A minibinder against the hydrogenase maturation factor HypA

An exposed phenylalanine, flanked along the chain by nearby glutamates, marks this site on the hydrogenase maturation factor HypA from Chloroflexota. A 72-residue minibinder was modelled against the strand that carries it. All structures and outcomes here are computed predictions, plausible but untested by experiment.

Target sequence: MHELSIVESLLALVLEHADKAEAEKVVGVNLVVGELSGVVDEAVEFYWDFLTRETIAKDSRIIFRHVSARLKCRKCGEVFLSSENGYICPKCSEQQVDIIAGRELFIESLEVE

Starting binder: QFTEEEIEAIIEQMEERMEEAIEEAEEAVEEEEKRRIIIRFILLDADGNPVLQLEIQEFRKGGKTYESRYIQ

The predicted pose of the binder on its target:
């Protein structure tokens, strides 16, 4: 399953950074999810709860921030967010656009004790 | 795999978010003495492997921070 592999890697990174900070407990993880990443919040939460049970991240939560895809018009080069005008250039109405961001998944911060 | 253009756009997004994330962390740690916020902008690829790290900062009540800033 796609999300399992991602969540396993996410947990490993979180524990590594929490350990480097000499944290005793992970309380939360702020995760930024692009609309085109393919990541489903509930699947991530399911695997997170399962995988964290024997770690200092037990009972922690993931706080999801979702971001729109960033698009570039093939005709005029205008860069815009999908939330602004869907997949249609707001400047020239061209529908042939390239996706230049939106597939990302990145950690922003950890809350620890 | 991220293209060079995708990486540049993602870095811009991280940089735009940075100041707000710092302000939120500073406020959060003032609310509880035990609370610590560790800012780690880490981009993951489709397999979950880290491919880029932008910022490391640590916050706790009293204002102490550690930081290292780099881009891979």
């Amino acid at each position: 399953m796609h999300e399992l592999s991602i969540v396993e890697s996410l947990l490993a990174l979180v524990l590594e950074h929490a350990d480097k900070a000499e944290a005793e407990k992970v309380v939360g993880v702020n995760l930024v999810v692009g609309e085109l990443s393919g990541v489903v919040d509930e699947a991530v939460e399911f695997y997170w709860d399962f995988l964290t049970r024997e770690t200092i991240a037990k009972d922690s939560r993931i706080i999801f921030r979702h971001v729109s895809a960033r698009l570039k018009c093939r005709k005029c080069g205008e860069v815009f967010l999908s939330s602004e005008n869907g997949y249609i250039c707001p400047k020239c109405s061209e529908q042939q656009v390239d996706i230049i961001a939106g597939r990302e998944l990145f950690i922003e911060s950890l809350e620890v004790e | 795999q991220f293209t060079e253009e995708e990486i540049e756009a993602i870095i811009e997004q991280m940089e735009e978010r940075m100041e707000e994330a710092i302000e939120e962390a500073e406020e959060a740690v003032e609310e509880e003495e035990k609370r610590r916020i560790i800012i780690r902008f880490i981009l993951l690829d489709a397999d979950g492997n880290p491919v880029l790290q932008l910022e490391i900062q640590e916050f706790r009540k009293g204002g102490k921070t550690y930081e290292s800033r780099y881009i891979q």

The binder's first strand paired with the target's backbone from Leu105 to Val112, while its helix lay across target Glu104, Phe106 and Glu108. Each variant mutated the current lead, the best binder so far, and its mutations were kept only if it came out ahead.

The first variant combined E32N, R40A and F41R. Loop residue Glu32 had no steady contact; on the first strand, Arg40 hydrogen-bonded to target His17 and Phe41 rested on target Phe106 and Glu108. It came out ahead in the prediction and became the current lead. Ala40 lost His17 but kept the backbone bond to Glu108. Arg41 only grazed that glutamate, though its charge may suit the acidic surroundings. No single mutation could be credited.

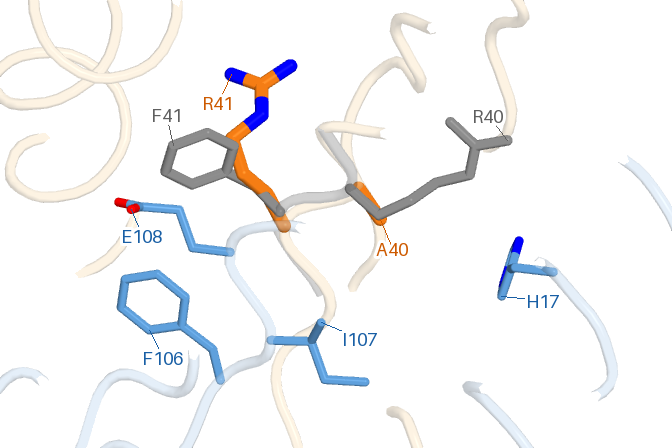
R40A and F41R near target His17, Phe106 and Glu108, with old side chains gray, new ones orange and target residues blue. Only one of the repeated predictions is pictured each time, with dashes for its possible hydrogen bonds; the description keeps to bonds found in a majority of the models.

R35K and L44F changed a loop arginine that paired with target Glu111 and Glu113, and a strand leucine lying on target Leu105. The pair was predicted to weaken binding. Phe44 reached further, to target Leu10, Leu13 and Ile107, but Lys35 lost the Glu113 salt bridge. The added packing apparently did not offset the costs.

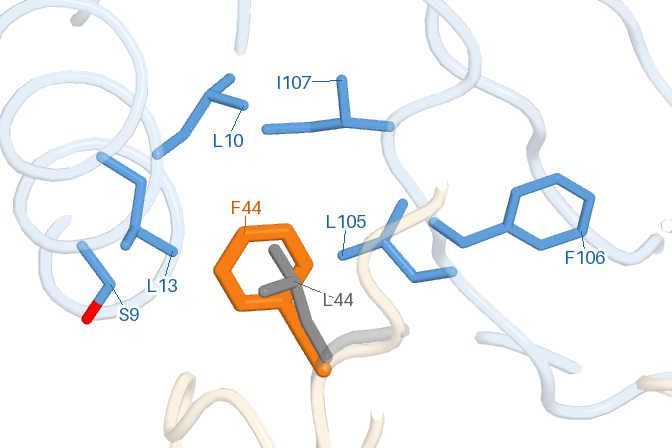
L44F among target Leu10, Leu13, Leu105 and Ile107.

E16D shortened a helix glutamate that paired with target Arg70, and A40G stripped the side chain opposite target Glu108. The result was computed to be strongly unfavorable. Both the salt bridge and position 40's backbone bond disappeared, plausibly because aspartate fell short and flexible glycine loosened the strand.

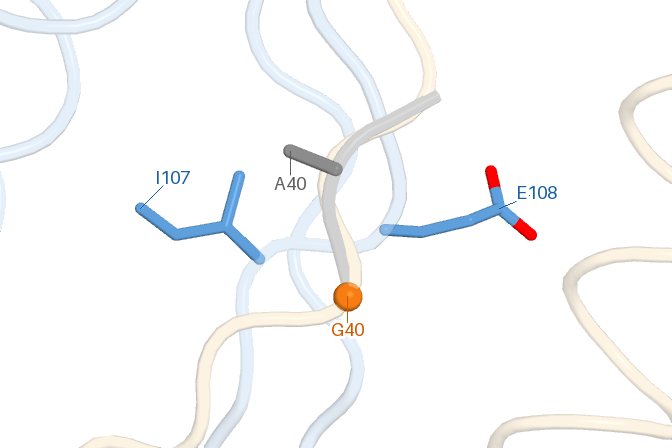
A40G beside target Ile107 and Glu108.

K34L altered a loop lysine that skimmed the target's C-terminus, while I42F enlarged a strand residue touching target His17 and Ile107. By the model, this variant was far less likely to bind. Phe42 kept those neighbors and added target Leu13, so the contacts did not explain the drop.

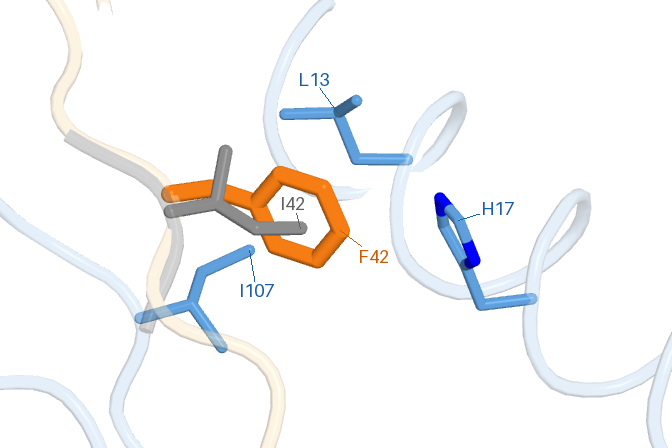
I42F with target Leu13, His17 and Ile107.

F2N replaced a ring lying against target Arg103 and Glu104, and I38V trimmed a strand residue touching target Ala21, Leu110 and Val112. The variant fell far behind in the prediction and could not be placed reliably. Both mutations removed nonpolar surface that may have anchored the binder.

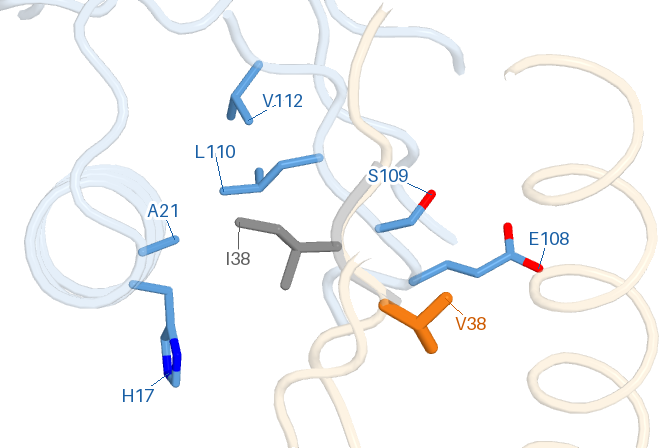
I38V near target Ala21, Leu110 and Val112.

F2Q changed the same ring, alongside I10W, at a helix isoleucine that met target Glu104 and Phe106. Binding was predicted to weaken greatly, and no dependable arrangement emerged. Losing the ring, crowding the helix face with tryptophan, or both could have been responsible.

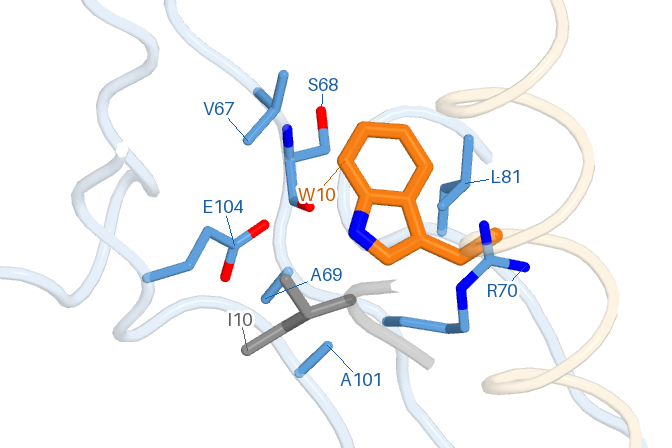
I10W, overlaid on the earlier design's pose, near target Val67, Arg70 and Glu104.

R17I, K34E and L44I came next. Helix residue Arg17 formed a salt bridge with target Glu108, Lys34 brushed target Glu113, and Leu44 covered target Leu105. The combination was computed to be highly unfavorable, leaving the binder's position uncertain. Removing positive charges near an acidic strand was one plausible cause.

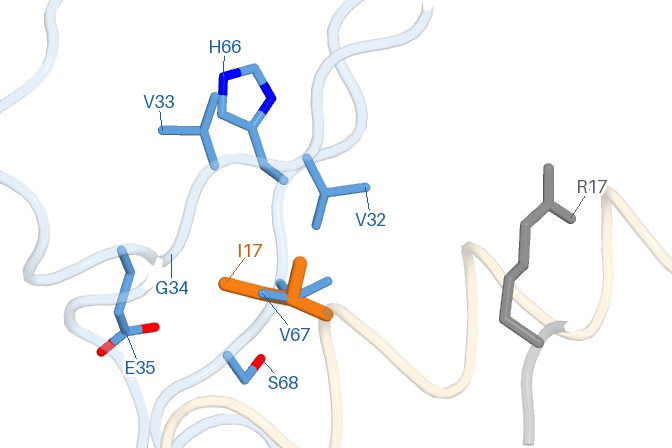
R17I, overlaid on the earlier design's pose, near target Val32, His66 and Val67.

M14T altered a helix methionine resting on target Phe106, and I38V again shortened the residue against target Leu110 and Val112. This pair came out far behind in the prediction. Binder Thr14 and Gln13 both lost Phe106, and Val38 lost its backbone bond to Leu110, suggesting that smaller side chains let helix and strand slip.

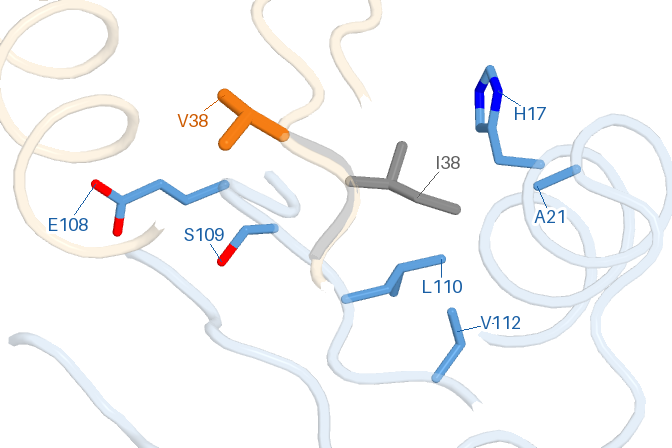
I38V with target Glu108, Ser109, Leu110 and Val112.

K34N and E58P changed peripheral residues, Lys34 near the target's C-terminus and third-strand Glu58 near target Ala21. The model rated the variant less likely to bind. Pro58 made no steady contact, and binder Glu16 lost its salt bridge to target Arg70. Proline, lacking a backbone amide hydrogen, may have disturbed the binder's sheet.

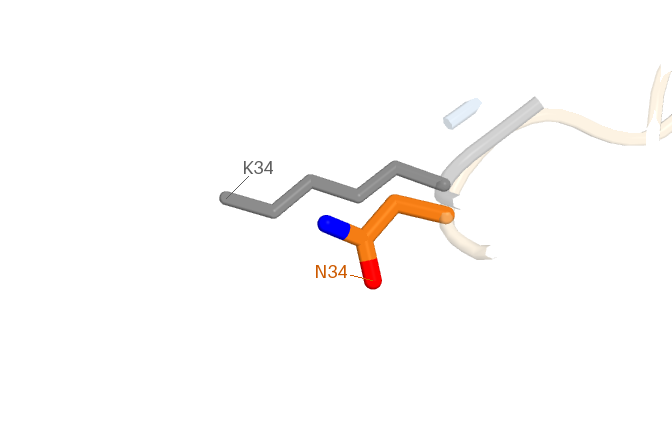
K34N, with no target residue close enough to be drawn.

A21L enlarged a helix alanine that just reached target Glu108, and I56V trimmed a third-strand residue that grazed target His17. Together they were predicted to strengthen binding, and this variant became the current lead. Leu21 now lay against Glu108, while Val56 stayed marginal. Leucine probably filled a gap, although its effect was not isolated.

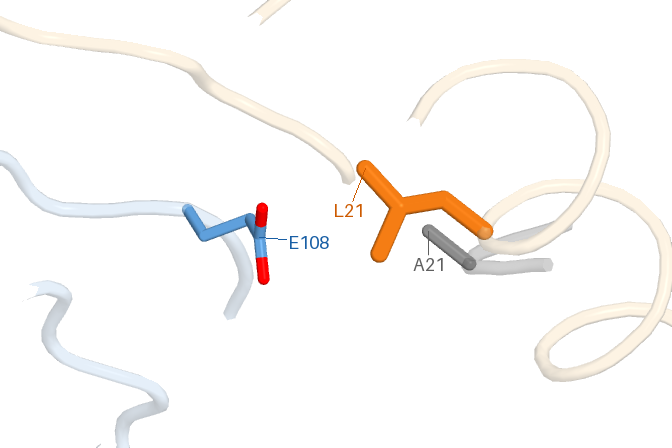
A21L beside target Glu108.

E5T, R17I and R35S replaced the binder's salt-bridge partners for target Lys72, Glu108 and Glu111, respectively. The set was computed to be very unfavorable and gave no trustworthy complex. These charge pairs, spread along the interface, may together have helped orient the binder.

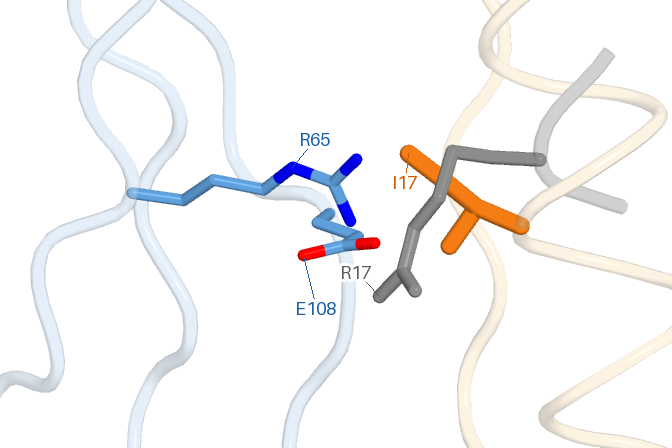
R17I near target Arg65 and Glu108.

A40L and D47F changed a strand and a loop residue that made backbone hydrogen bonds to target Glu108 and Ser5, respectively. The variant came out about level in the prediction, so the current lead stayed. Both bonds survived, and Leu40 met target His17 and Leu110, but binder Ile42 lost His17, perhaps an even trade.

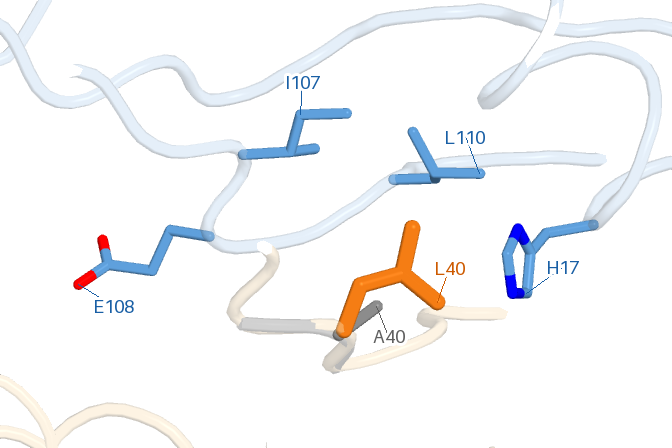
A40L with target His17, Glu108 and Leu110.

R35K, I38E and E67A were tried together. Arg35 paired with target Glu111, Ile38 sat against target Leu110 and Val112, and fourth-strand Glu67 had no lasting contact. By the model, binding became much less likely, with no reliable placement. A charge pressed into that nonpolar patch was the likeliest cause.

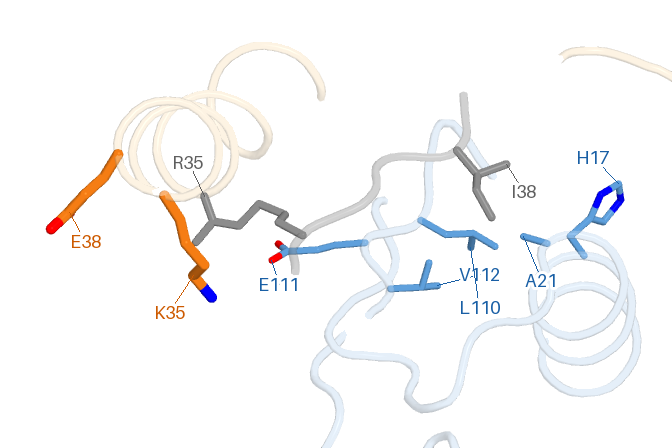
I38E and R35K, overlaid on the earlier design's pose, near target Leu110, Glu111 and Val112.

Another variant carried E5Y, L44M and A46V. Glu5 touched target Lys72 and Ile100, Leu44 lay on target Leu105, and loop residue Ala46 brushed target His2 and Ile6. Predicted binding weakened sharply. The model settled on no clear complex, so contacts could not reveal which mutation mattered.

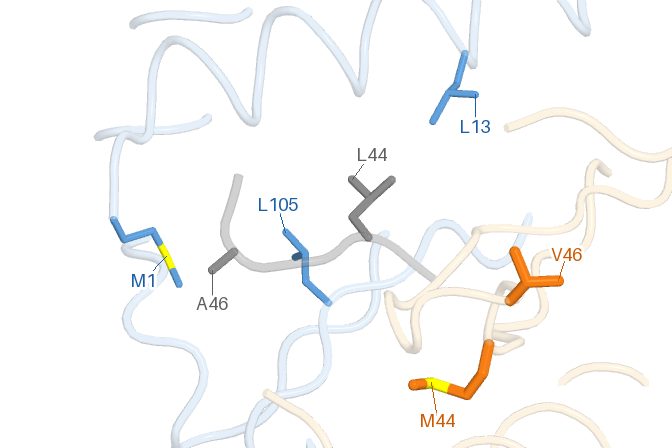
L44M and A46V, overlaid on the earlier design's pose, near target Met1, Leu13 and Leu105.

Q1R and V56M lengthened residues in glancing contact with target Arg103 and His17, respectively. The prediction put this variant far behind. Arg1 made a backbone hydrogen bond to Arg103 and Met56 settled against His17, but binder Glu5 lost target Ile100 and binder Ile10 lost target Phe106. The helix may have shifted.

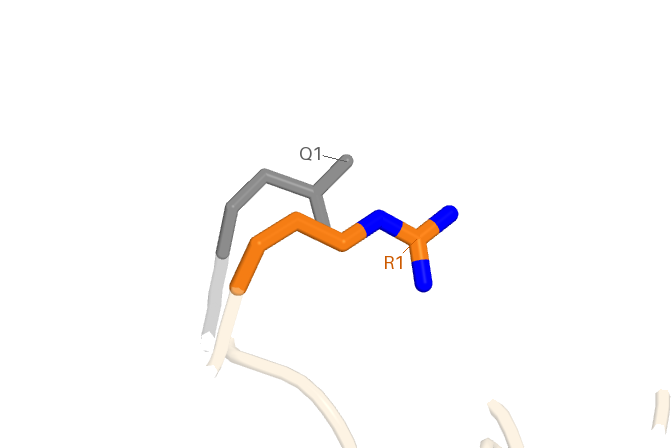
Q1R, with no target residue near enough to be shown.

R35V and I37D replaced two residues touching target Glu111, while E67F changed one with no steady partner. The three were computed to be strongly unfavorable, and the binding geometry was unresolved. Removing a positive charge and adding a negative one beside Glu111 probably turned attraction into repulsion.

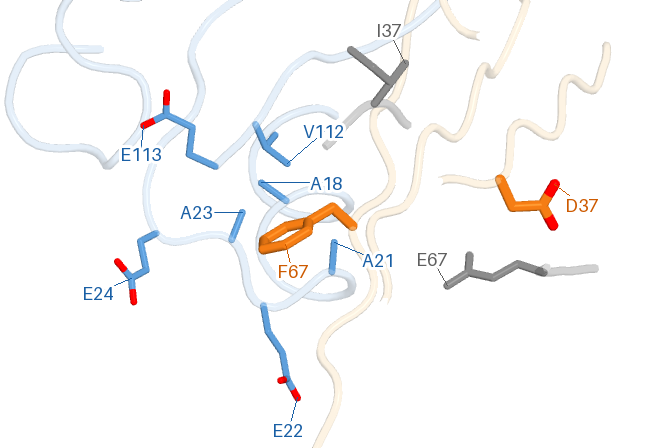
E67F and I37D, overlaid on the earlier design's pose, near target Ala21, Glu24, Val112 and Glu113.

I10D changed the helix residue against target Glu104 and Phe106, and A46F enlarged the alanine near target His2. This variant was far less likely to bind, by the model. Phe46 found target Ser37, Arg103 and Leu105, but Asp10 sat close to Glu104, where like charges presumably repelled.

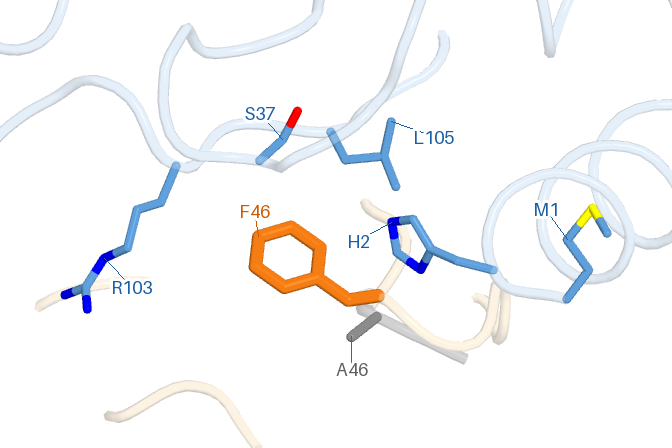
A46F among target Ser37, Arg103 and Leu105.

A9P, R17E and R41S followed. Helix residue Ala9 skimmed target Ile100, Arg17 paired with target Glu108 beside target Arg65, and Arg41 lightly touched Glu108. Binding was predicted to weaken greatly. Glu17 paired with Arg65 but faced Glu108's like charge, and binder Phe2 lost its packing, possibly because proline distorted the helix.

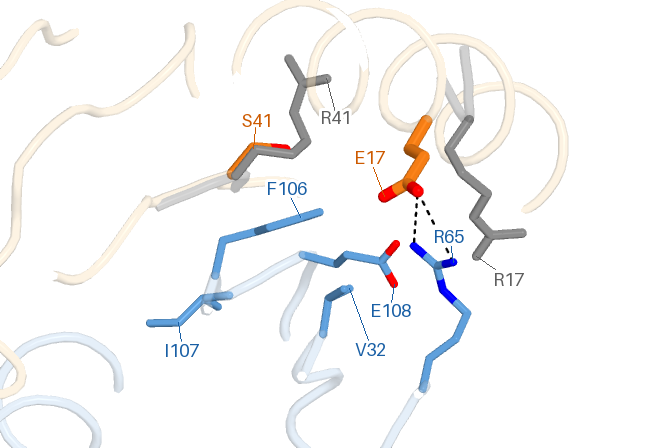
R17E and R41S near target Arg65, Phe106 and Glu108.

I10L and I38M swapped the isoleucines against target Phe106 and Leu110 for other nonpolar residues. The variant came out far behind in the prediction, without a credible docked structure. Hydrophobicity alone seemed insufficient, with shape mattering at one or both positions.

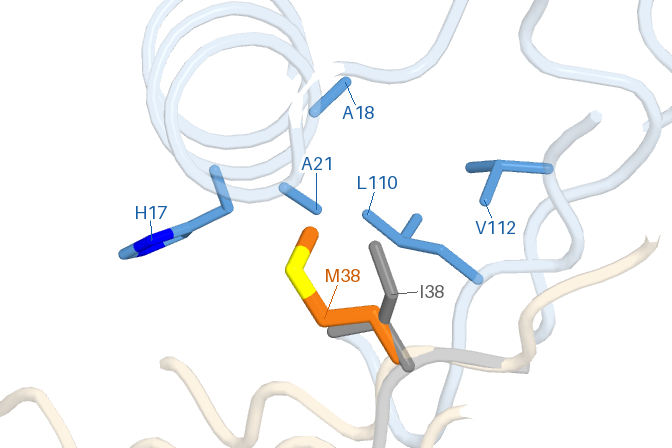
I38M near target Ala21, Leu110 and Val112.

The best design overall carried A21L, E32N, R40A, F41R and I56V. It came out far ahead of the start in the prediction, with a confidently modelled interface.

Final binder: QFTEEEIEAIIEQMEERMEELIEEAEEAVEENEKRRIIIARILLDADGNPVLQLEVQEFRKGGKTYESRYIQ

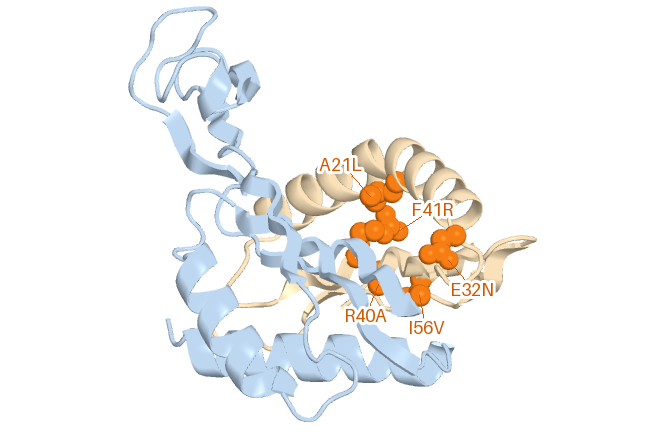
The whole final complex, with the target pale blue, the binder pale orange and side chains that differ from the start as orange spheres.

The predictions favored a binder strand paired with the target's backbone through Arg36, Ile38, Ala40, Ile42 and Leu44. Isoleucine suited position 38, against target Leu110 and Val112, and position 40 accepted alanine or leucine. On the helix, they favored nonpolar Ile10 and Met14 with Gln13 around target Phe106, and Leu21 over target Glu108, while binder Phe2 covered target Arg103 and Glu104. The preferred designs also kept binder Glu5, Arg17 and Arg35 opposite target Lys72, Glu108 and Glu111.

Because mutations always came in groups, these preferences remain inferences. The predictions argued against acidic residues beside the target's glutamates or nonpolar patch, glycine or proline within strands or the helix, and reshaping the isoleucines at positions 10 and 38. Added aromatic rings often made new contacts, but no variant carrying one was predicted to bind better.